# Editing an antibody against a Streptomyces Mrr domain

The surface this antibody covers is made mostly of loops, with an exposed tyrosine, several prolines, accessible backbone groups and nearby arginines. It belongs to a Streptomyces protein containing a type IV restriction endonuclease Mrr domain.

Target sequence: MRARGGVIENPASSSKTMNALLRREGCTNVTVQGGHGDRGIDVSGLTSDGRRLVVQCKRFAPYLNITSPDMQKFVGAAKVLHSAEVALFVATCPFTSEALHIAAETGITVVHRGLLEQWSAGEPLEVLQ

Starting antibody Fv: VH: QVQLQESGPGLVKPSETLSLTCTVSGFSVRNYNWHWVRQAPGKGLEWLGVINLLGDALYNTPFTSRLTISVDTSKNQFSLKLSSVTAADTAVYYCARQYNNLILHWGQGTLVTVSS VL: EIVLTQSPDFQSVTPKEKVTITCRASQSVGKNLHWYQQKPDQSPKLLIKHASTLDSGIPSRFSGSGSGTDFTLTINSLEAEDAATYYCQQNEGHSITFGQGTKLEIK

Predicted structure:
Amino acid sequence: MRARGGVIENPASSSKTMNALLRREGCTNVTVQGGHGDRGIDVSGLTSDGRRLVVQCKRFAPYLNITSPDMQKFVGAAKVLHSAEVALFVATCPFTSEALHIAAETGITVVHRGLLEQWSAGEPLEVLQ
Amino acid sequence: QVQLQESGPGLVKPSETLSLTCTVSGFSVRNYNWHWVRQAPGKGLEWLGVINLLGDALYNTPFTSRLTISVDTSKNQFSLKLSSVTAADTAVYYCARQYNNLILHWGQGTLVTVSS
Amino acid sequence: EIVLTQSPDFQSVTPKEKVTITCRASQSVGKNLHWYQQKPDQSPKLLIKHASTLDSGIPSRFSGSGSGTDFTLTINSLEAEDAATYYCQQNEGHSITFGQGTKLEIK
């Protein structure tokens, strides 16, 4: 697929759209984090069964990749700073194989473009169940 | 040793299509994002576009109707086609590898002159 | 489109002097501002990433600072080999732009 003429936007991956998707899954206490002082996460909340949840949403420029440093930063924020039991990294740009490896080793759920499209279309996101 | 090498005709006639290829050694073209950047003589750097790991291309706005970037994985190459060229398209053209979301490894550049 | 405006366009400098080059963005780019050096007849070379982090192998006389819209590249004791054109570049959002360049020459 080729982007035409500018900015690629996916409103399902914005922090406000993420709030709507999480509430559809039965998540509660969903809080969209302010920009400057809340490093490493964009949204926090509780799953329907009470697990602590954090979400990182990355900008959706197709030339940006999620790299291993990006994932490592999120691991620190999710696991150490916020003690999250469920941690989602959401992006429509590609993930490097090194970033995916780190996510697998640390228990971060990757919501790549295809999964986000399915989730936005109504498929439940399994890790939230 | 990482090498990116631009190749193609150094002279292109106005209204025709400028076609360049970047040959990559040391890396699989499938594993990175790849950029084209140009520089008119005596002028600054101008980003043309990028092709990502999935084969999606994004073009700088002035070029969206004229520019195509593509990948040939069997030859470990990526390419640029710029249609309907004018003298304003005379420039040194660079291919480049993206690493950690930075334009980091550059080819040596190739001058393309658009002239009758 | 985010426009990057560099100052000065050109500067003739004496070795060992401190040199300061500025880059102003038309809107905030956070820390997503990078500096490149291009010597005559050479490809650009990354110097500083994310406003202030030196790329591997770059001499410590180079430094960068700034965030948001105002950024500075500093060369603390100019060497003869630093004669080059310097570009800032941003990758905030969905487009990439370069500043117009700052050419440094040695007196």

Nothing here has been tested in an assay, and all structures and effects on binding are a model's predictions. Binder residues are marked VH or VL and numbered sequentially along each chain; unmarked residues belong to the target. Each trial edits the parent, meaning the best design so far.

## Trial 1: VH Asn33 to Trp, VL Gly93 to Phe

Q: What happens when two small residues become aromatic?

A: The variant is predicted to bind far worse. In the parent, VH Asn33 hydrogen-bonds to Asn65 and the Tyr63 backbone, while the VL Gly93 backbone bonds to Tyr63. The variant cannot be placed reliably. The rings may crowd this loop, but their effects cannot be separated.

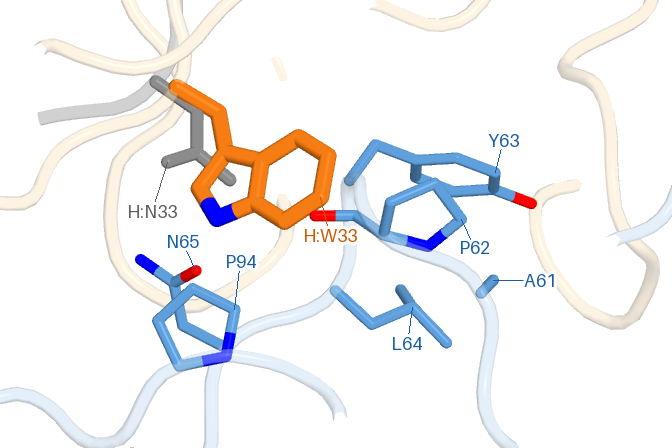
VH Asn33 to Trp on the parent's pose near Tyr63 and Asn65, with the old side chain gray, the new one orange and target residues blue. Dashes in these pictures mark polar contacts in a single prediction; only those that persist from model to model count as bonds in the text.

## Trial 2: VH Gln98 to Val

Q: How does a short hydrophobic residue compare with glutamine in CDR-H3?

A: Predicted affinity decreases sharply. VH Gln98 hydrogen-bonds to the Tyr63 backbone, which valine's side chain cannot do. Losing that bond is a plausible cause, though no dependable pose confirms it.

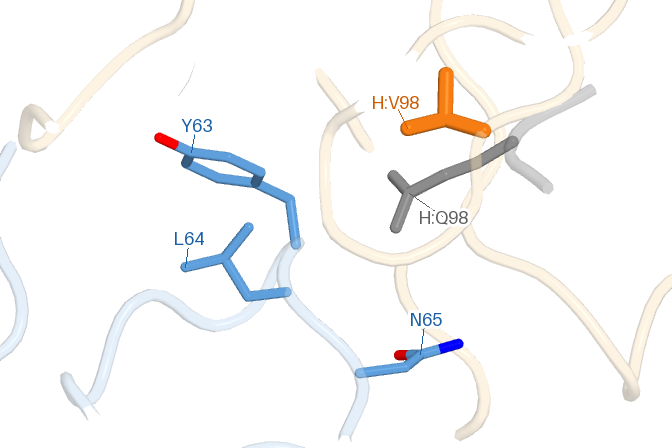
VH Gln98 to Val, overlaid on the parent's pose beside Tyr63, Leu64 and Asn65.

## Trial 3: VH Leu58 to Val, VH Gln98 to Trp, VH Asn101 to His

Q: What follows from shortening one side chain and enlarging two?

A: The design scores far below the parent. There, VH Leu58 rests against Pro62 and Tyr63, VH Gln98 bonds to the Tyr63 backbone, and VH Asn101 touches Leu64 and Asn65 while bonding to the latter's backbone. The new binding geometry is uncertain. Rings may fit poorly where amides meet backbone, but no edit is isolated.

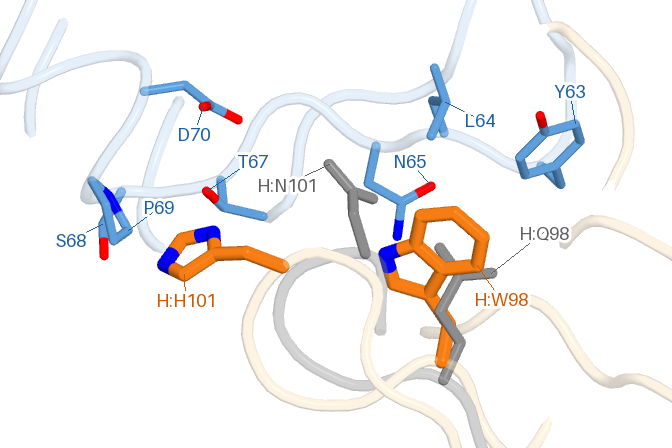
VH Asn101 to His and VH Gln98 to Trp on the parent's pose, near Tyr63, Leu64 and Asn65.

## Trial 4: VH Leu53 to Gly, VH Tyr59 to Phe, VL Ile96 to Val

Q: What does trimming three side chains do?

A: It is predicted to weaken binding greatly. In the parent, VH Leu53 lies against Pro94, VH Tyr59 against Arg2, and VL Ile96 against Tyr63. Lost packing or a more flexible CDR-H2 could be responsible, but the variant has no trustworthy pose to examine.

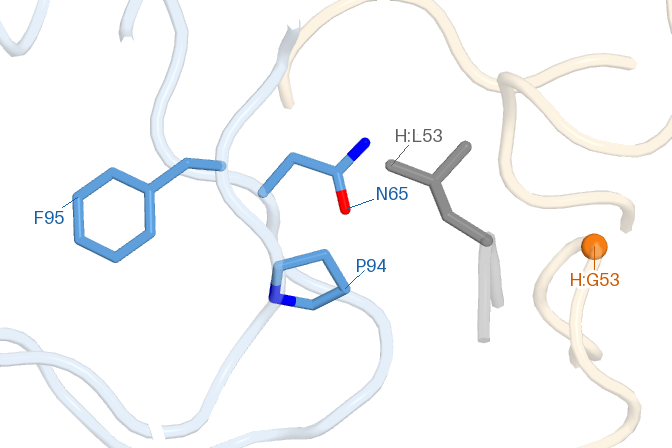
VH Leu53 to Gly on the parent's pose, with Asn65, Pro94 and Phe95.

## Trial 5: VH Gln98 to Tyr

Q: How does a ring bearing a hydroxyl fare in place of the amide?

A: It scores far below the parent. The new contacts cannot be assigned reliably. Tyrosine can form hydrogen bonds, but probably cannot present its hydroxyl where glutamine meets the Tyr63 backbone. Taken with valine, this suggests that both shape and polarity matter.

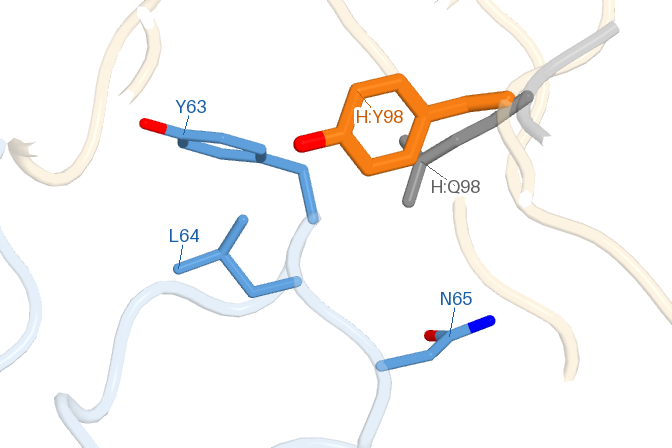
VH Gln98 to Tyr, overlaid on the parent's pose near Tyr63, Leu64 and Asn65.

## Trial 6: VH Asp56 to Leu

Q: What happens when a CDR-H2 acid becomes hydrophobic?

A: Predicted affinity increases, and this variant becomes the parent. VH Asp56 forms a salt bridge with Arg113, whereas leucine makes no consistent target contact. Nearby, VH Leu53 gains packing against Thr96. An exposed salt bridge may barely repay the cost of shedding water, but the contacts do not fully explain the gain.

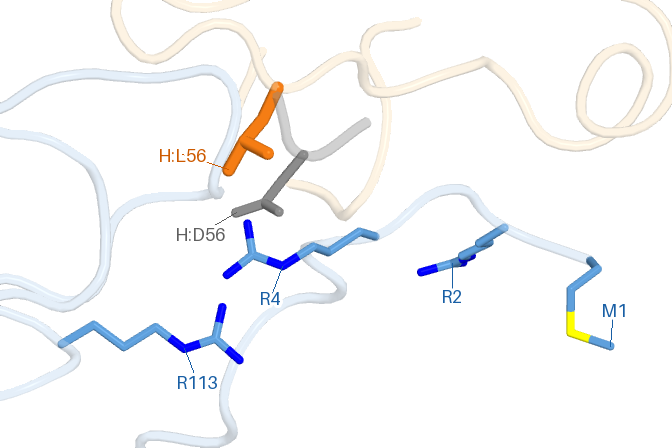
VH Asp56 to Leu, with Arg2, Arg4 and Arg113.

## Trial 7: VH Asn33 to Tyr, VL Asn91 to Ile

Q: What comes of replacing two asparagines with less polar residues?

A: The pair is predicted to weaken binding severely. VH Asn33 bonds to Asn65 and the Tyr63 backbone in the parent, while VL Asn91 packs against Tyr63 and bonds to it through its own backbone. No convincing pose emerges afterward. Either edit could disturb the fit around Tyr63.

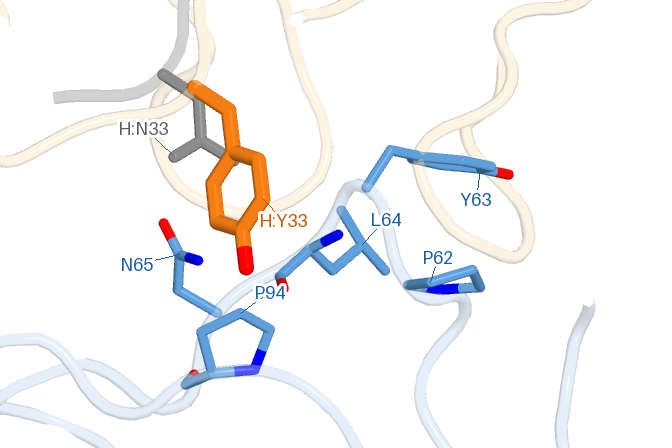
VH Asn33 to Tyr on the parent's pose, beside Tyr63, Asn65 and Pro94.

## Trial 8: VH Leu54 to Tyr, VH Leu56 to Asp, VL His94 to Glu

Q: How do a new tyrosine, a restored aspartate and a new glutamate fare together?

A: The combination is predicted to bind better and is carried forward. VH Leu54 touches only Pro94, while tyrosine also reaches Cys93 and Arg113. VH Asp56 restores the Arg113 salt bridge. VL His94 bonds to Arg2 and packs against Arg2 and Val7, whereas glutamate merely grazes Tyr63.

Elsewhere, VH Asn52 regains its Pro62 backbone bond and Pro94 contact, and VH Leu53 leaves Thr96. The ring's broader coverage may help, but credit belongs to the edits as a set.

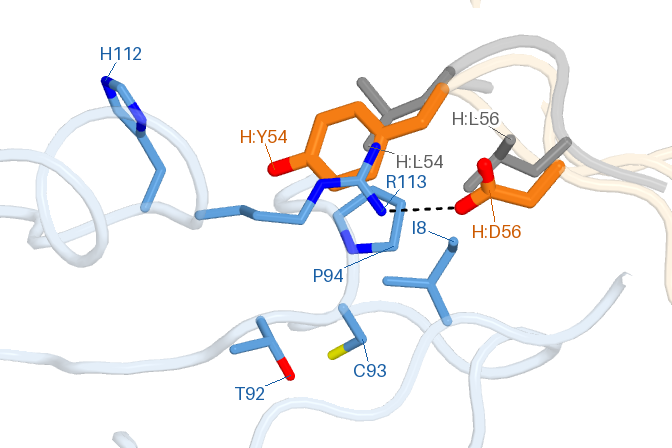
VH Leu54 to Tyr and VH Leu56 to Asp near Cys93, Pro94 and Arg113, with the old binder laid onto the new pose.

## Trial 9: VH Tyr54 to Leu, VH Gln98 to Glu

Q: What if leucine returns and the CDR-H3 glutamine becomes an acid?

A: Predicted affinity decreases steeply. The edits remove the ring covering Cys93, Pro94 and Arg113 and the amide bonded to the Tyr63 backbone, leaving the pose unresolved. Glutamate keeps glutamine's shape but adds charge and lacks its hydrogen-bond donor, which may matter alongside the lost ring.

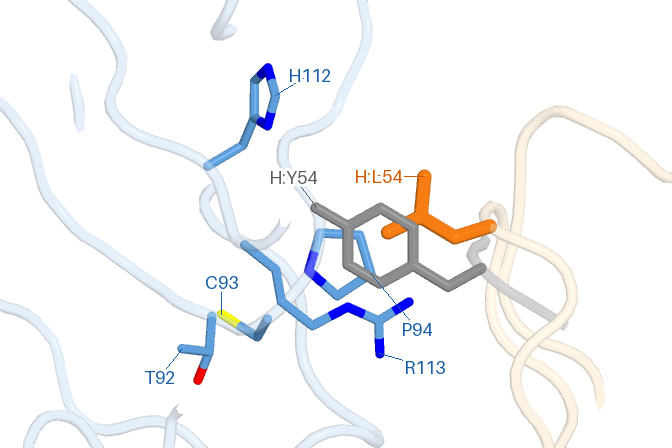
VH Tyr54 to Leu, with Cys93, Pro94 and Arg113.

## Trial 10: VL Gly93 to Ile

Q: What does adding a branched side chain in CDR-L3 do?

A: The variant is predicted to bind much worse. Glycine's backbone bond to Tyr63 disappears, and isoleucine only brushes Arg2 and Gly6. New packing of VL Glu92 against Arg4 apparently does not compensate. Glycine may permit a loop shape or close approach that bulky residues prevent.

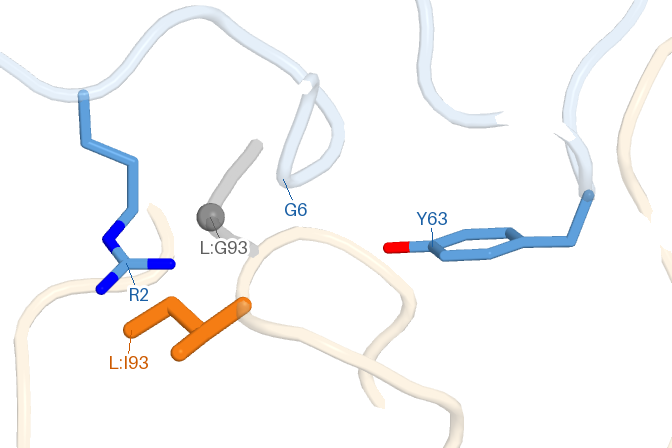
VL Gly93 to Ile, with Arg2, Gly6 and Tyr63.

## Trial 11: VH Asn33 to Asp, VH Asn52 to Glu, VH Tyr54 to Phe

Q: What happens when two amides become acids and a ring loses its hydroxyl?

A: The result scores far below the parent. There, VH Asn33 bonds to Asn65 and the Tyr63 backbone, VH Asn52 bonds to the Pro62 backbone, and VH Tyr54 covers the Pro94 patch. The variant has no reliable placement. Acids cannot donate hydrogen bonds to backbone carbonyls, a possible cause, though the missing hydroxyl may also contribute.

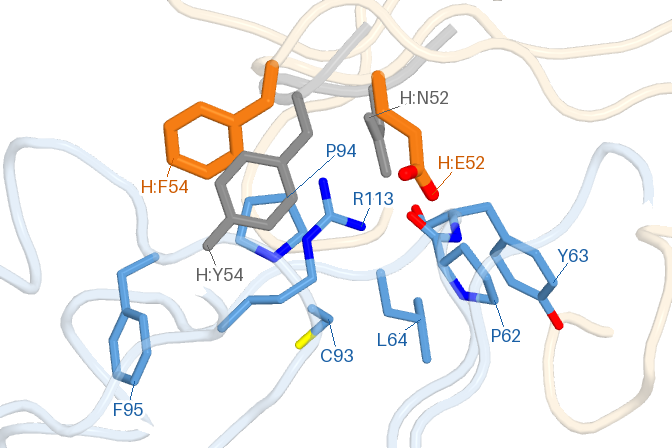
VH Tyr54 to Phe and VH Asn52 to Glu on the parent's pose, near Pro62, Pro94 and Arg113.

## Trial 12: VH Leu58 to Ile

Q: What is the effect of moving a side chain's branch point?

A: This edit is predicted to strengthen binding and is kept. In the current parent, VH Leu58 only skims Tyr63, while isoleucine sits against both Pro62 and Tyr63. Since the two residues have the same size, a closer match of shape is the likely reason.

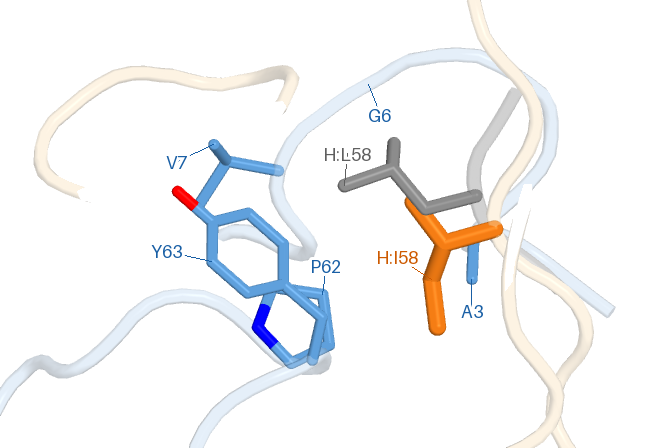
VH Leu58 to Ile, with Pro62 and Tyr63.

## Trial 13: VH Asn100 to Asp, VL Asn32 to Arg

Q: How does the design respond to a new charge on each chain?

A: It scores above the parent and replaces it. VH residue 100 has only glancing contact with Thr67 and Pro69 both before and after. VL Asn32 has no persistent target contact, but arginine reaches Leu64, perhaps using its long hydrocarbon stem. That packing could explain the gain, although neither edit is tested alone.

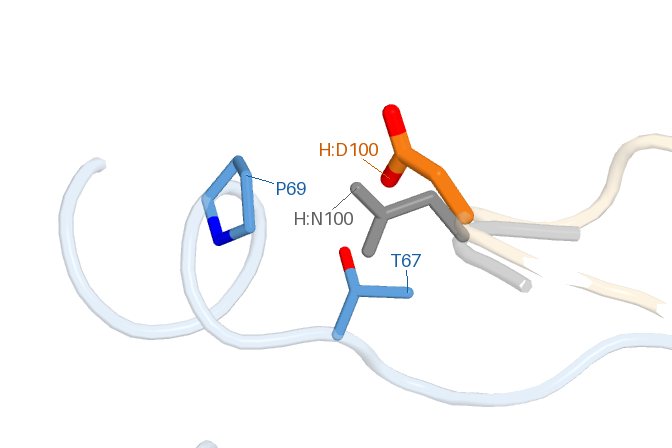
VH Asn100 to Asp, with Thr67 and Pro69.

## Trial 14: VH Leu53 to Lys

Q: What happens when a CDR-H2 leucine becomes long and charged?

A: Predicted affinity decreases, so leucine stays. VH Leu53 packs against Asn65 and Pro94. Lysine keeps the Pro94 contact and bonds to the Phe95 backbone, but leaves Asn65, and VH Asn33 loses its Asn65 bond too. The new bond seems not to offset these losses.

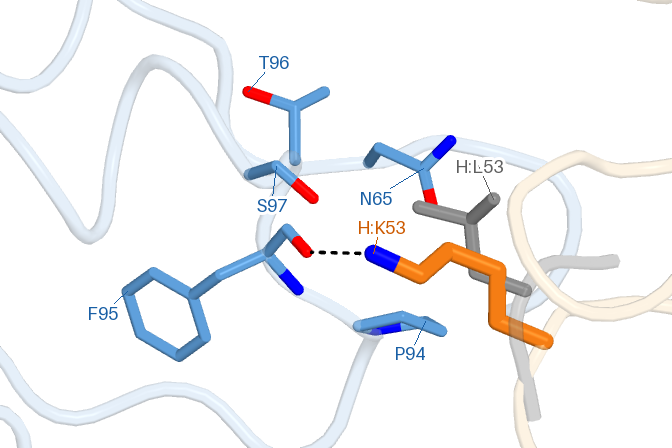
VH Leu53 to Lys, with Asn65, Pro94 and Phe95.

## The resulting design

The best design comes from trial 13 and is predicted to bind far better than the start, with a confidently modelled interface. It carries VH Leu54 to Tyr, VH Leu58 to Ile, VH Asn100 to Asp, VL Asn32 to Arg and VL His94 to Glu.

Final sequence: VH: QVQLQESGPGLVKPSETLSLTCTVSGFSVRNYNWHWVRQAPGKGLEWLGVINLYGDAIYNTPFTSRLTISVDTSKNQFSLKLSSVTAADTAVYYCARQYDNLILHWGQGTLVTVSS VL: EIVLTQSPDFQSVTPKEKVTITCRASQSVGKRLHWYQQKPDQSPKLLIKHASTLDSGIPSRFSGSGSGTDFTLTINSLEAEDAATYYCQQNEGESITFGQGTKLEIK

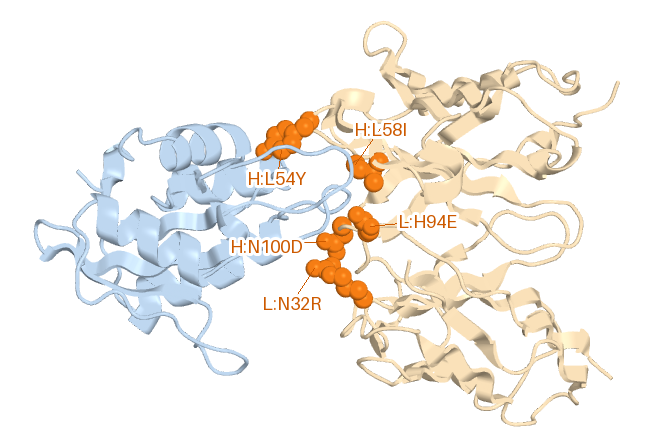
The whole final complex, with the target pale blue, the binder pale orange and side chains that differ from the start as orange spheres.

## What this target wants

The predictions favor a close fit to the loop from Pro62 to Asn65, centered on Tyr63. Neutral amides at VH Asn33, VH Asn52, VH Gln98 and VH Asn101 bond to its backbone, though only VH Gln98 is tested alone. VH Val50, VH Ile58 and VL Ile96 supply hydrophobic packing around Tyr63, while the backbones of VL Asn91 and VL Gly93 hydrogen-bond to it.

Beside this core, the favored design places VH Leu53 and the broad ring of VH Tyr54 against Pro94, and the long VL Arg32 against Leu64. Support for the last two comes from combined edits. The salt bridge from VH Asp56 to Arg113 appears dispensable, at least in the starting design.

The predictions argue against replacing the core amides with rings or acids, adding bulk at VL Gly93, or trading Asn65 contacts for a hydrogen bond elsewhere.